# Antibody recognition of a HIRAN domain-containing protein

The target was a HIRAN domain-containing protein from Curtobacterium.

Target sequence: MHDQALWFEEETTGQLVNVANGKLRSLGLWTGQLRGTEYLALIIKHADLSPGAALSLVREPDNEADPYAVCVHADAGPVGYVNKRMARPLAKELDAGVSLRAVSLGGRRWMAADPDVVAWLLGRRT

Starting antibody Fv, numbered sequentially along each chain: VH: QVQLQESGPGLVKPSQTLSLTCSFSGFSIDTGRSGPGWIRQPSGKGLEWLAHILLDDQSRYNPSLKSRLTISKDTSKNQVSLKITSVTAADTAVYFCARILVAEGSFSDWGQGTLVTVSS VL: DIQMTQSTSSLSASVGDRVTITCRASQDISDELSWYQQKPGKAVKLLIYYADDLKSGVPSRFSGSGSGTDYTLTISSLQQEDFATYFCLQNYGGTYTFGQGTKLEIK

Structure prediction before any mutation:
């Protein structure tokens, strides 16, 4: 718990804990908690969701719940969904071909940003 | 387009096993994005979740009823079944099947329900 | 087990009214709450999931709010077709518990 909170501050800037989510988005950073994880429990049990672990943002335009659905995959498979309000603008960016790199922040928390930003944040881990 | 249809015996005697089937149309229960479940409502009372099947085919049961419940699916028939053993009058209810869409994490679509009466 | 309480069992209102229905959890359920509409002879409908996400096809006069233990369903301008019973549901921690329901009746 403490290490995850500290990592989030250090990896995404010390501002993130003290800044509203809207400011994170203006810095080009997407973050949230995975939805639907209860139904994916076995996959999650076998997935690497440690801080910094690679994730993929997978568009599901044929998803019956929401044409803007964005599923998050780990190495073991699907581990959850982006919340509906964030999924719509994120899906539009992904459909437009914007390059984003996603990583776990531990537990159900995830982030995505420009690949160079993510590489820089991960390089600050020691 | 999406339809869920319950089928049950209508009347069951005490101590017997109640068997219910739900047939799905307009989608496949084997898609990896949804799971089936059962809810009941005794006359004049609230809704009670009974069971559902997770995406990994593990089953979850209401803890208060777990020893008497069995949920199973038959993907070739696009059906889910529920069995309740050792029924009593307390099991008289309307039984609903439903499906959970994983992205919504909730009972997204429901059948119309079927009444089961437990009586001598 | 997590208990869900809808303190009002019946509520009278007129077409055009703003209506709120409340639901309280016995513990923090981290927004894992949904709202359902039930009418006699009809399939139950999901309205709101994850506390405030509107299901596709549900009219925008329906909204959800709340966090932690206290959650609210709001109908901003009541229509004739909205007279029904409304249930909340929690799905925190792998079990499901419904509130006892709030019946919305014509005044």
């Amino acid at each position: 718990m403490h290490d995850q909170a500290l990592w989030f501050e250090e990896e995404t800037t010390g501002q993130l804990v003290n800044v509203a989510n809207g400011k994170l988005r203006s810095l080009g950073l997407w973050t949230g908690q995975l939805r639907g994880t209860e139904y994916l429990a076995l996959i999650i049990k076998h997935a690497d969701l440690s801080p910094g672990a690679a994730l993929s943002l997978v568009r599901e335009p044929d998803n019956e719940a929401d044409p803007y659905a964005v599923c998050v995959h780990a190495d073991a498979g699907p581990v959850g969904y982006v919340n509906k309000r964030m999924a719509r603008p994120l899906a539009k960016e992904l459909d437009a071909g914007v390059s984003l790199r996603a990583v776990s922040l531990g537990g159900r928390r995830w982030m995505a940003a420009d690949p160079d930003v993510v590489a820089w944040l991960l390089g600050r881990r020691t | 387009q999406v339809q869920l249809q319950e089928s049950g015996p209508g009347l069951v005697k005490p101590s017997q096993t109640l068997s219910l089937t739900c047939s799905f149309s307009g989608f496949s229960i084997d898609t990896g994005r949804s799971g089936p479940g059962w809810i009941r409502q005794p006359s004049g009372k609230g809704l009670e979740w009974l069971a559902h099947i997770l995406l990994d085919d593990q089953s979850r049961y209401n803890p208060s009823l777990k020893s008497r419940l069995t949920i199973s699916k038959d993907t070739s028939k696009n059906q889910v079944s529920l069995k309740i053993t050792s029924v009593t009058a307390a099991d008289t209810a309307v039984y609903f099947c439903a499906r959970i869409l994983v992205a919504e994490g909730s009972f997204s679509d429901w059948g119309q329900g079927t009444l089961v009466t437990v009586s001598s | 087990d997590i208990q869900m309480t809808q303190s009002t069992s019946s509520l009278s209102a007129s077409v055009g009214d703003r209506v709120t229905i409340t639901c309280r959890a016995s513990q923090d359920i981290s927004d894992e709450l949904s709202w359902y509409q039930q009418k006699p002879g009809k399939a139950v409908k999901l309205l709101i999931y994850y506390a405030d996400d509107l299901k596709s096809g549900v009219p925008s006069r329906f909204s959800g709010s709340g966090s932690g233990t206290d959650y609210t369903l709001t109908i901003s301008s009541l229509q004739q077709e909205d007279f029904a019973t409304y249930f909340c549901l929690q799905n925190y921690g792998g079990t499901y518990t419904f509130g006892q329901g709030t019946k919305l009746e014509i005044k």

Every structure and effect described here was computed, and none was measured.

## The surface around target E38 and Y39

Under heavy-chain V102M and light-chain L54E, the predicted interface became neither stronger nor weaker, and the starting design remained the incumbent. Valine had packed against target G36, Y39, L40 and Y81, and methionine, also hydrophobic, kept all but G36. Light-chain position 54 still hydrogen-bonded to target K84 through its backbone, which needs no particular side chain.

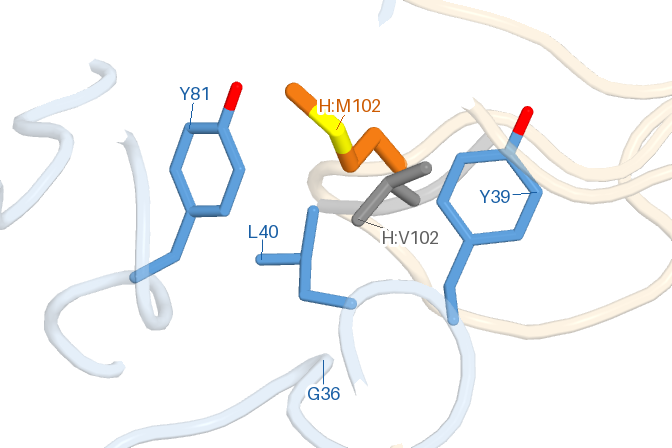
Heavy-chain V102M beside target G36, Y39, L40 and Y81, with the old side chain gray, the new one orange and target residues blue. In every panel, a dashed line is a polar contact in that particular model; the description keeps to bonds found in a majority of the models.

Once heavy-chain R60K and light-chain E32K were made, the modelled interaction was strengthened, and this variant became the incumbent. Light-chain E32 had formed a salt bridge with target R108, whereas lysine packed against target E38 and paired with its negative charge. Heavy-chain position 60 went from grazing target E38 and A41 to having no stable contact. The new charge pair was the likelier explanation, although neither mutation was tested alone.

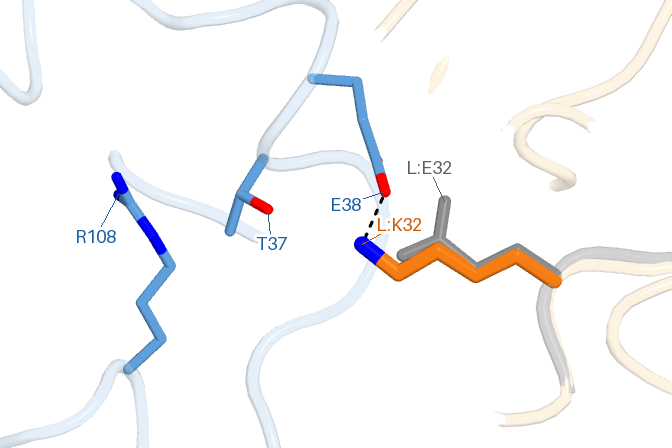
Light-chain E32K with target T37, E38 and R108.

The light-chain N91S variant was indistinguishable from the incumbent in predicted binding and was not kept. Asparagine had hydrogen-bonded to target Y39, while the shorter serine only brushed target E38 and Y39. Light-chain D52 gained a backbone hydrogen bond to target R85 as light-chain D53 lost a salt bridge to it. The bond to Y39 appeared dispensable, or its loss was offset.

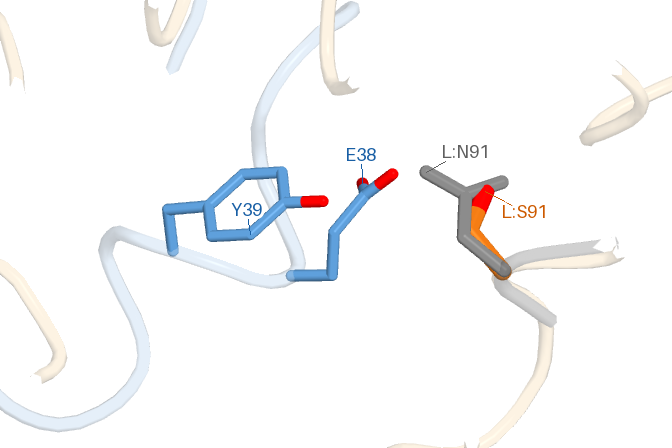
Light-chain N91S with target E38 and Y39.

The computed outcome for heavy-chain V102N with light-chain D52S/G94S was a loss, so the incumbent stood. Polar asparagine kept target Y39 and Y81 but gave up G36 and L40. At light-chain position 52, a salt bridge to target R85 became a hydrogen bond, and light-chain D53 also lost its bridge to that arginine. Light-chain position 94 had no lasting contact in either form. Poorer hydrophobic packing, lost charge pairing or both could have been responsible.

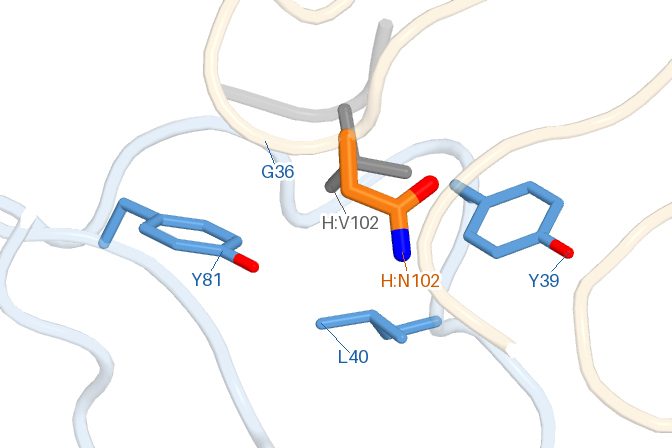
Heavy-chain V102N with target G36, Y39, L40 and Y81.

## Target L40 and L42

After heavy-chain L55F and light-chain D52E/Y96F, the binder was predicted to bind more tightly, and all three mutations were carried forward. Heavy-chain L55 had only skimmed target Y39 and L40, but the larger phenylalanine packed against L40. Light-chain F96 kept its packing on target Y39 without the former hydrogen bond, and light-chain E52 made only faint contact with target R85 in place of a salt bridge.

Elsewhere, heavy-chain R33 traded packing on target E60 and a bridge to D62 for contacts with P78 and Y81, and heavy-chain D56 lost its packing on target L42. Better hydrophobic burial may have outweighed the lost bonds, but no single mutation could be credited.

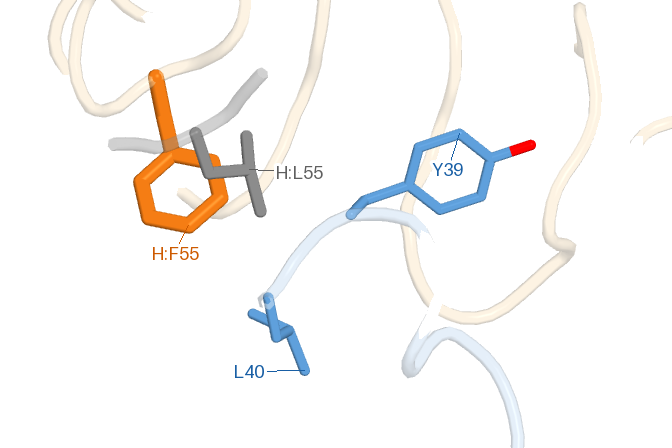
Heavy-chain L55F with target Y39 and L40.

Relative to the incumbent, heavy-chain D56N weakened the predicted association and was dropped. Aspartate and asparagine both lay at the fringe of target L42, so the contacts did not explain why this exchange mattered.

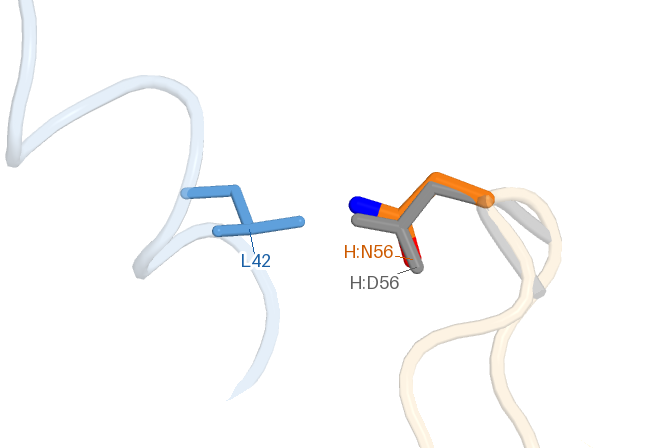
Heavy-chain D56N with target L42.

## Target Y39 and its neighbours

Under heavy-chain V102I and light-chain L54F, the modelled interface was about as strong as the incumbent's, and neither mutation was retained. Isoleucine, branched and hydrophobic like valine, covered the same target residues, G36, Y39, L40 and Y81. Phenylalanine preserved the backbone hydrogen bond to target K84. Light-chain Y50 lost a hydrogen bond to target E38 at no evident net cost.

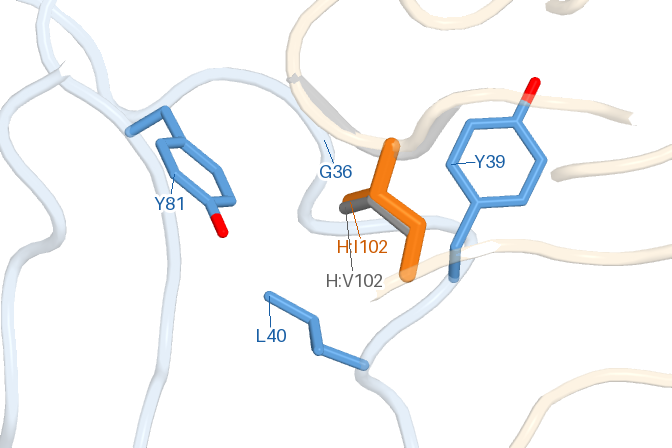
Heavy-chain V102I with target G36, Y39, L40 and Y81.

Once heavy-chain G105Q and light-chain L54P/N91H were made, the predicted interaction was severely undermined, and the variant was discarded. Heavy-chain G105 had hydrogen-bonded through its backbone to target Y39. Glutamine instead packed against target G36, E38 and Y39 and hydrogen-bonded to E38 and the backbone from G36 to E38. Proline, which has no amide hydrogen, lost the backbone bond to target K84, and histidine lost the bond to target Y39.

Glutamine's added contacts, along with new packing by heavy-chain H52 and F55, thus failed to compensate. The original backbone bonds may have mattered more, though the mutations could not be separated.

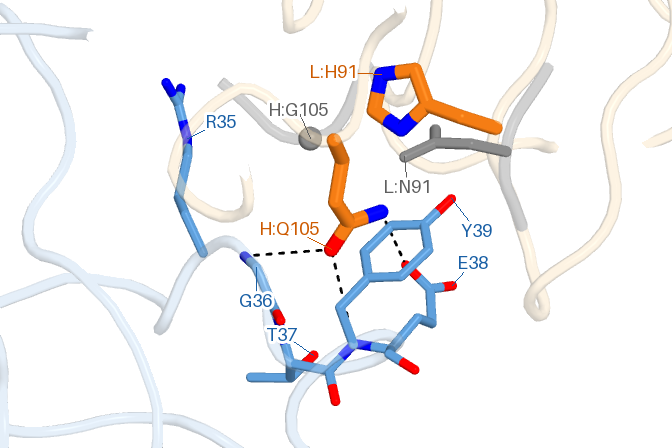
Heavy-chain G105Q and light-chain N91H with target R35, G36, T37, E38 and Y39.

The heavy-chain G35T variant was superior in predicted binding and became the incumbent. Glycine had made no steady contact, and threonine only just reached target Y39. However, heavy-chain R33 left target P78 and Y81 to recover its packing on E60 and salt bridge to D62, while heavy-chain D56 packed on target L42 again. The benefit may have been indirect, with threonine restricting a backbone that glycine had left flexible.

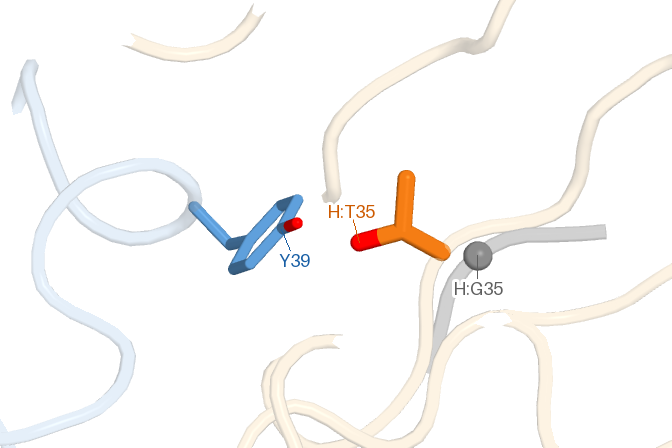
Heavy-chain G35T with target Y39.

The computed outcome for light-chain G94S was a wash, leaving the incumbent in place. Glycine had grazed target E38, and serine made no stable contact. This suggested that G94S had contributed little to the earlier loss with heavy-chain V102N and light-chain D52S.

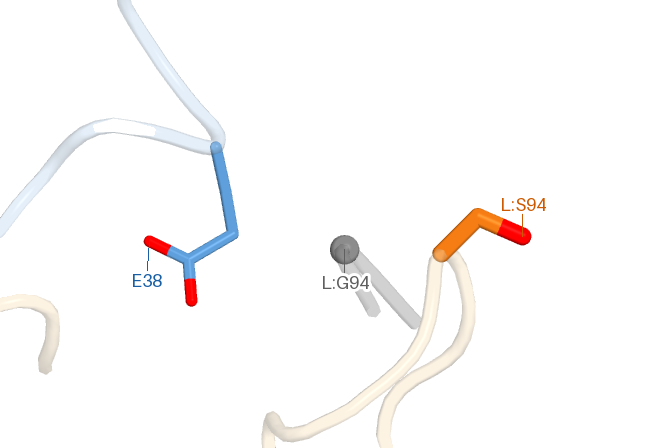
Light-chain G94S with target E38.

## The charged sites and the aromatic centre

After heavy-chain T31S/G32S and light-chain E52D, the binder was expected to bind as before, and the incumbent was kept. Heavy-chain position 31 stayed clear of the target, and position 32 remained marginal, brushing target P78 as well as L40. Light-chain E52 was by then bridged to target R85, and aspartate did likewise, suggesting that either acid could serve.

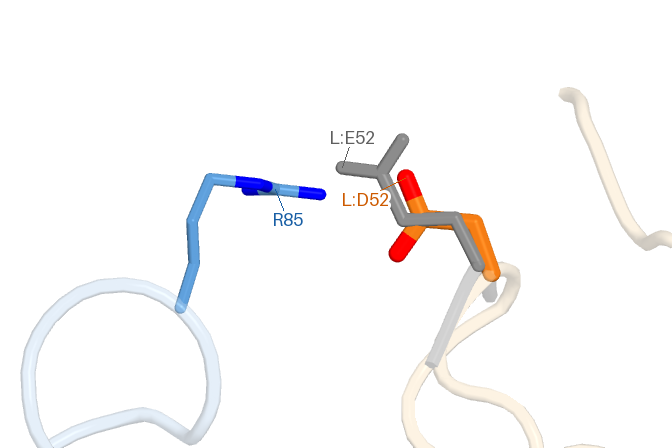
Light-chain E52D with target R85.

Relative to the incumbent, heavy-chain T35P/L54V/R99G weakened the modelled association and was rejected. Proline grazed target Y39 as threonine had, and valine packed on it as leucine had. Glycine, however, removed the salt bridge from heavy-chain R99 to target E64. That was the clearest change, although altered backbone flexibility or the smaller valine could also have contributed.

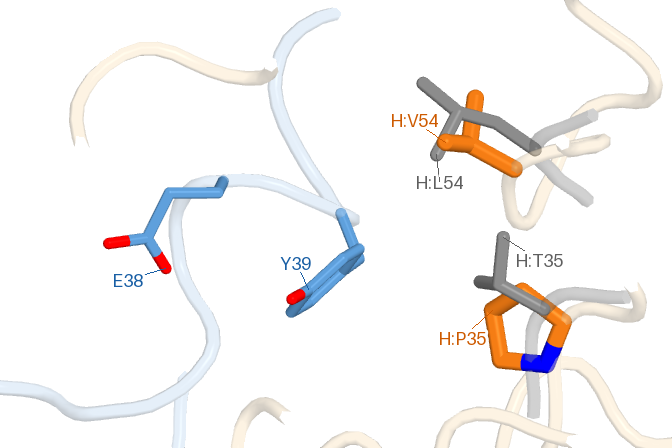
Heavy-chain L54V and T35P with target E38 and Y39.

Under heavy-chain I100F, the predicted interface became far weaker, and isoleucine was retained. Both side chains packed on target Y39, but with phenylalanine the backbone hydrogen bond from heavy-chain G105 to Y39 disappeared, while light-chain N91 gained one. The bulkier ring probably disturbed the fit of the CDR-H3 loop around the tyrosine.

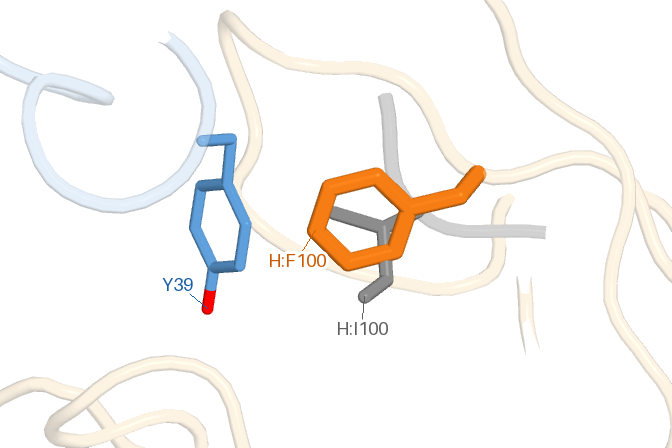
Heavy-chain I100F with target Y39.

Once heavy-chain G26E/D56W and light-chain F96M were made, the computed interaction was preserved at the incumbent's level, and none was adopted. Heavy-chain D56 had packed only on target L42, whereas tryptophan spread across Y39, L40, A41 and L42. Methionine took over phenylalanine's packing on target Y39, and heavy-chain position 26 remained outside the interface. The broader contact brought no net gain, and showed that an acid at position 56 was not essential in this combination.

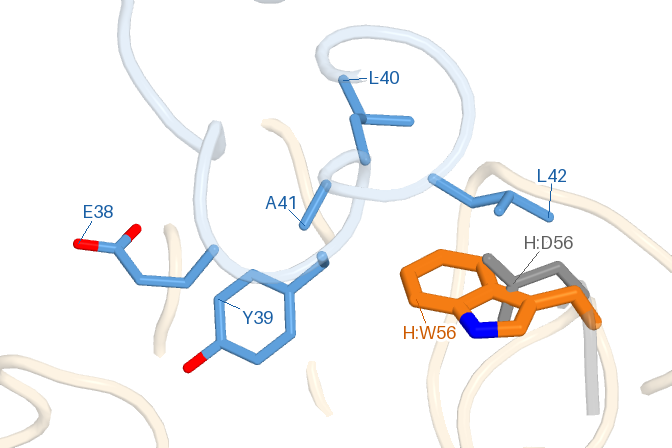
Heavy-chain D56W with target E38, Y39, L40, A41 and L42.

The variant with heavy-chain T31S/T35V and light-chain E52D was indistinguishable from the incumbent in modelled binding and was set aside. Valine, shaped like threonine but nonpolar, packed more fully on target Y39, and heavy-chain position 31 again made no contact. This time aspartate only grazed target R85 where glutamate had formed a salt bridge. The changes were either minor or offset each other.

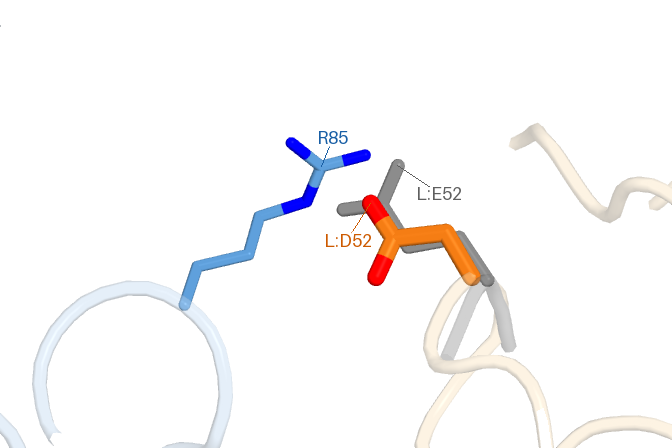
Light-chain E52D with target R85.

The predicted outcome for heavy-chain R99T/G105W with light-chain N91R was a heavy loss, and the incumbent stood. The original residues had supplied a salt bridge to target E64 and hydrogen bonds to target Y39. The variant could not be placed reliably on the target, so its contacts were unknown. Crowding near Y39 and removal of the charge pair were plausible causes.

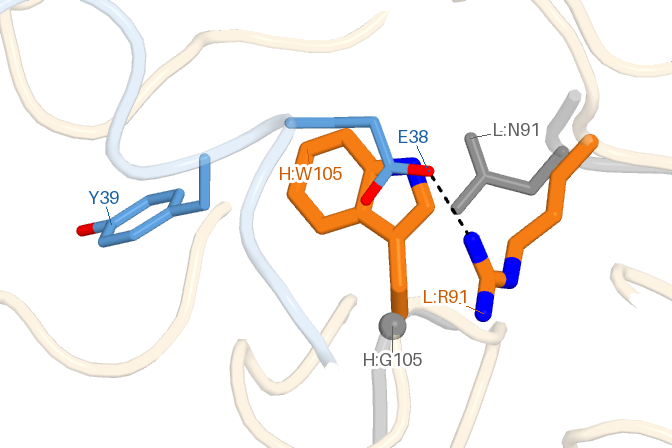
Heavy-chain G105W and light-chain N91R with target E38 and Y39.

After heavy-chain R33H/V102I, the binder was predicted to bind more loosely, and the variant was not kept. Arginine had packed on target E60 and formed salt bridges with E60 and D62. Histidine, shorter and mostly uncharged, only brushed target E60, N63 and Y81. Isoleucine reproduced valine's contacts and had been tolerated in an earlier variant, making R33H the likelier cause.

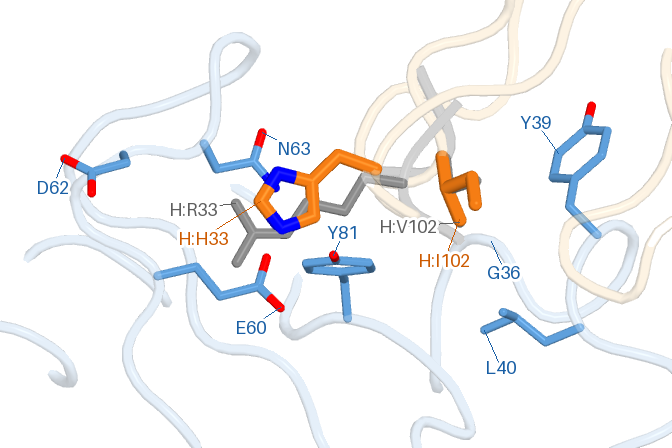
Heavy-chain V102I and R33H with target G36, Y39, L40, E60, D62, N63 and Y81.

## What the target asked of a binder

The best design carried heavy-chain G35T/L55F/R60K and light-chain E32K/D52E/Y96F. It had a confidently modelled interface and was predicted to bind far better than the starting antibody.

Final sequence: VH: QVQLQESGPGLVKPSQTLSLTCSFSGFSIDTGRSTPGWIRQPSGKGLEWLAHILFDDQSKYNPSLKSRLTISKDTSKNQVSLKITSVTAADTAVYFCARILVAEGSFSDWGQGTLVTVSS VL: DIQMTQSTSSLSASVGDRVTITCRASQDISDKLSWYQQKPGKAVKLLIYYAEDLKSGVPSRFSGSGSGTDYTLTISSLQQEDFATYFCLQNYGGTFTFGQGTKLEIK

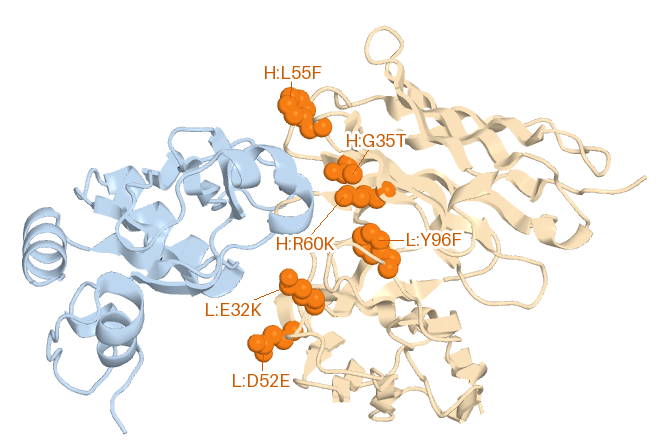
The final complex, with the target pale blue, the binder pale orange and side chains that differ from the start as orange spheres.

The predictions favored a close hydrophobic fit around target Y39, supplied by heavy-chain L54, I100 and V102 and light-chain F96, with a backbone hydrogen bond from heavy-chain G105. Variants with methionine or isoleucine at heavy-chain position 102 held their ground. Heavy-chain position 35 suited a small branched residue, threonine or valine, and phenylalanine at heavy-chain position 55 belonged to an improved combination.

Around that centre they favored complementary charges: heavy-chain R33 for target E60 and D62, heavy-chain R99 for target E64, light-chain K32 for target E38, and acids at light-chain positions 52 and 53 for target R85 and R35, respectively.

The clearest changes to avoid were heavy-chain I100F and D56N, each unfavorable alone. Evidence from combined mutations also argued against enlarging heavy-chain G105, putting asparagine at heavy-chain position 102, removing either heavy-chain arginine named above, or placing proline at light-chain position 54 or a larger polar residue at light-chain position 91. Extra contacts alone did not reliably improve predicted binding.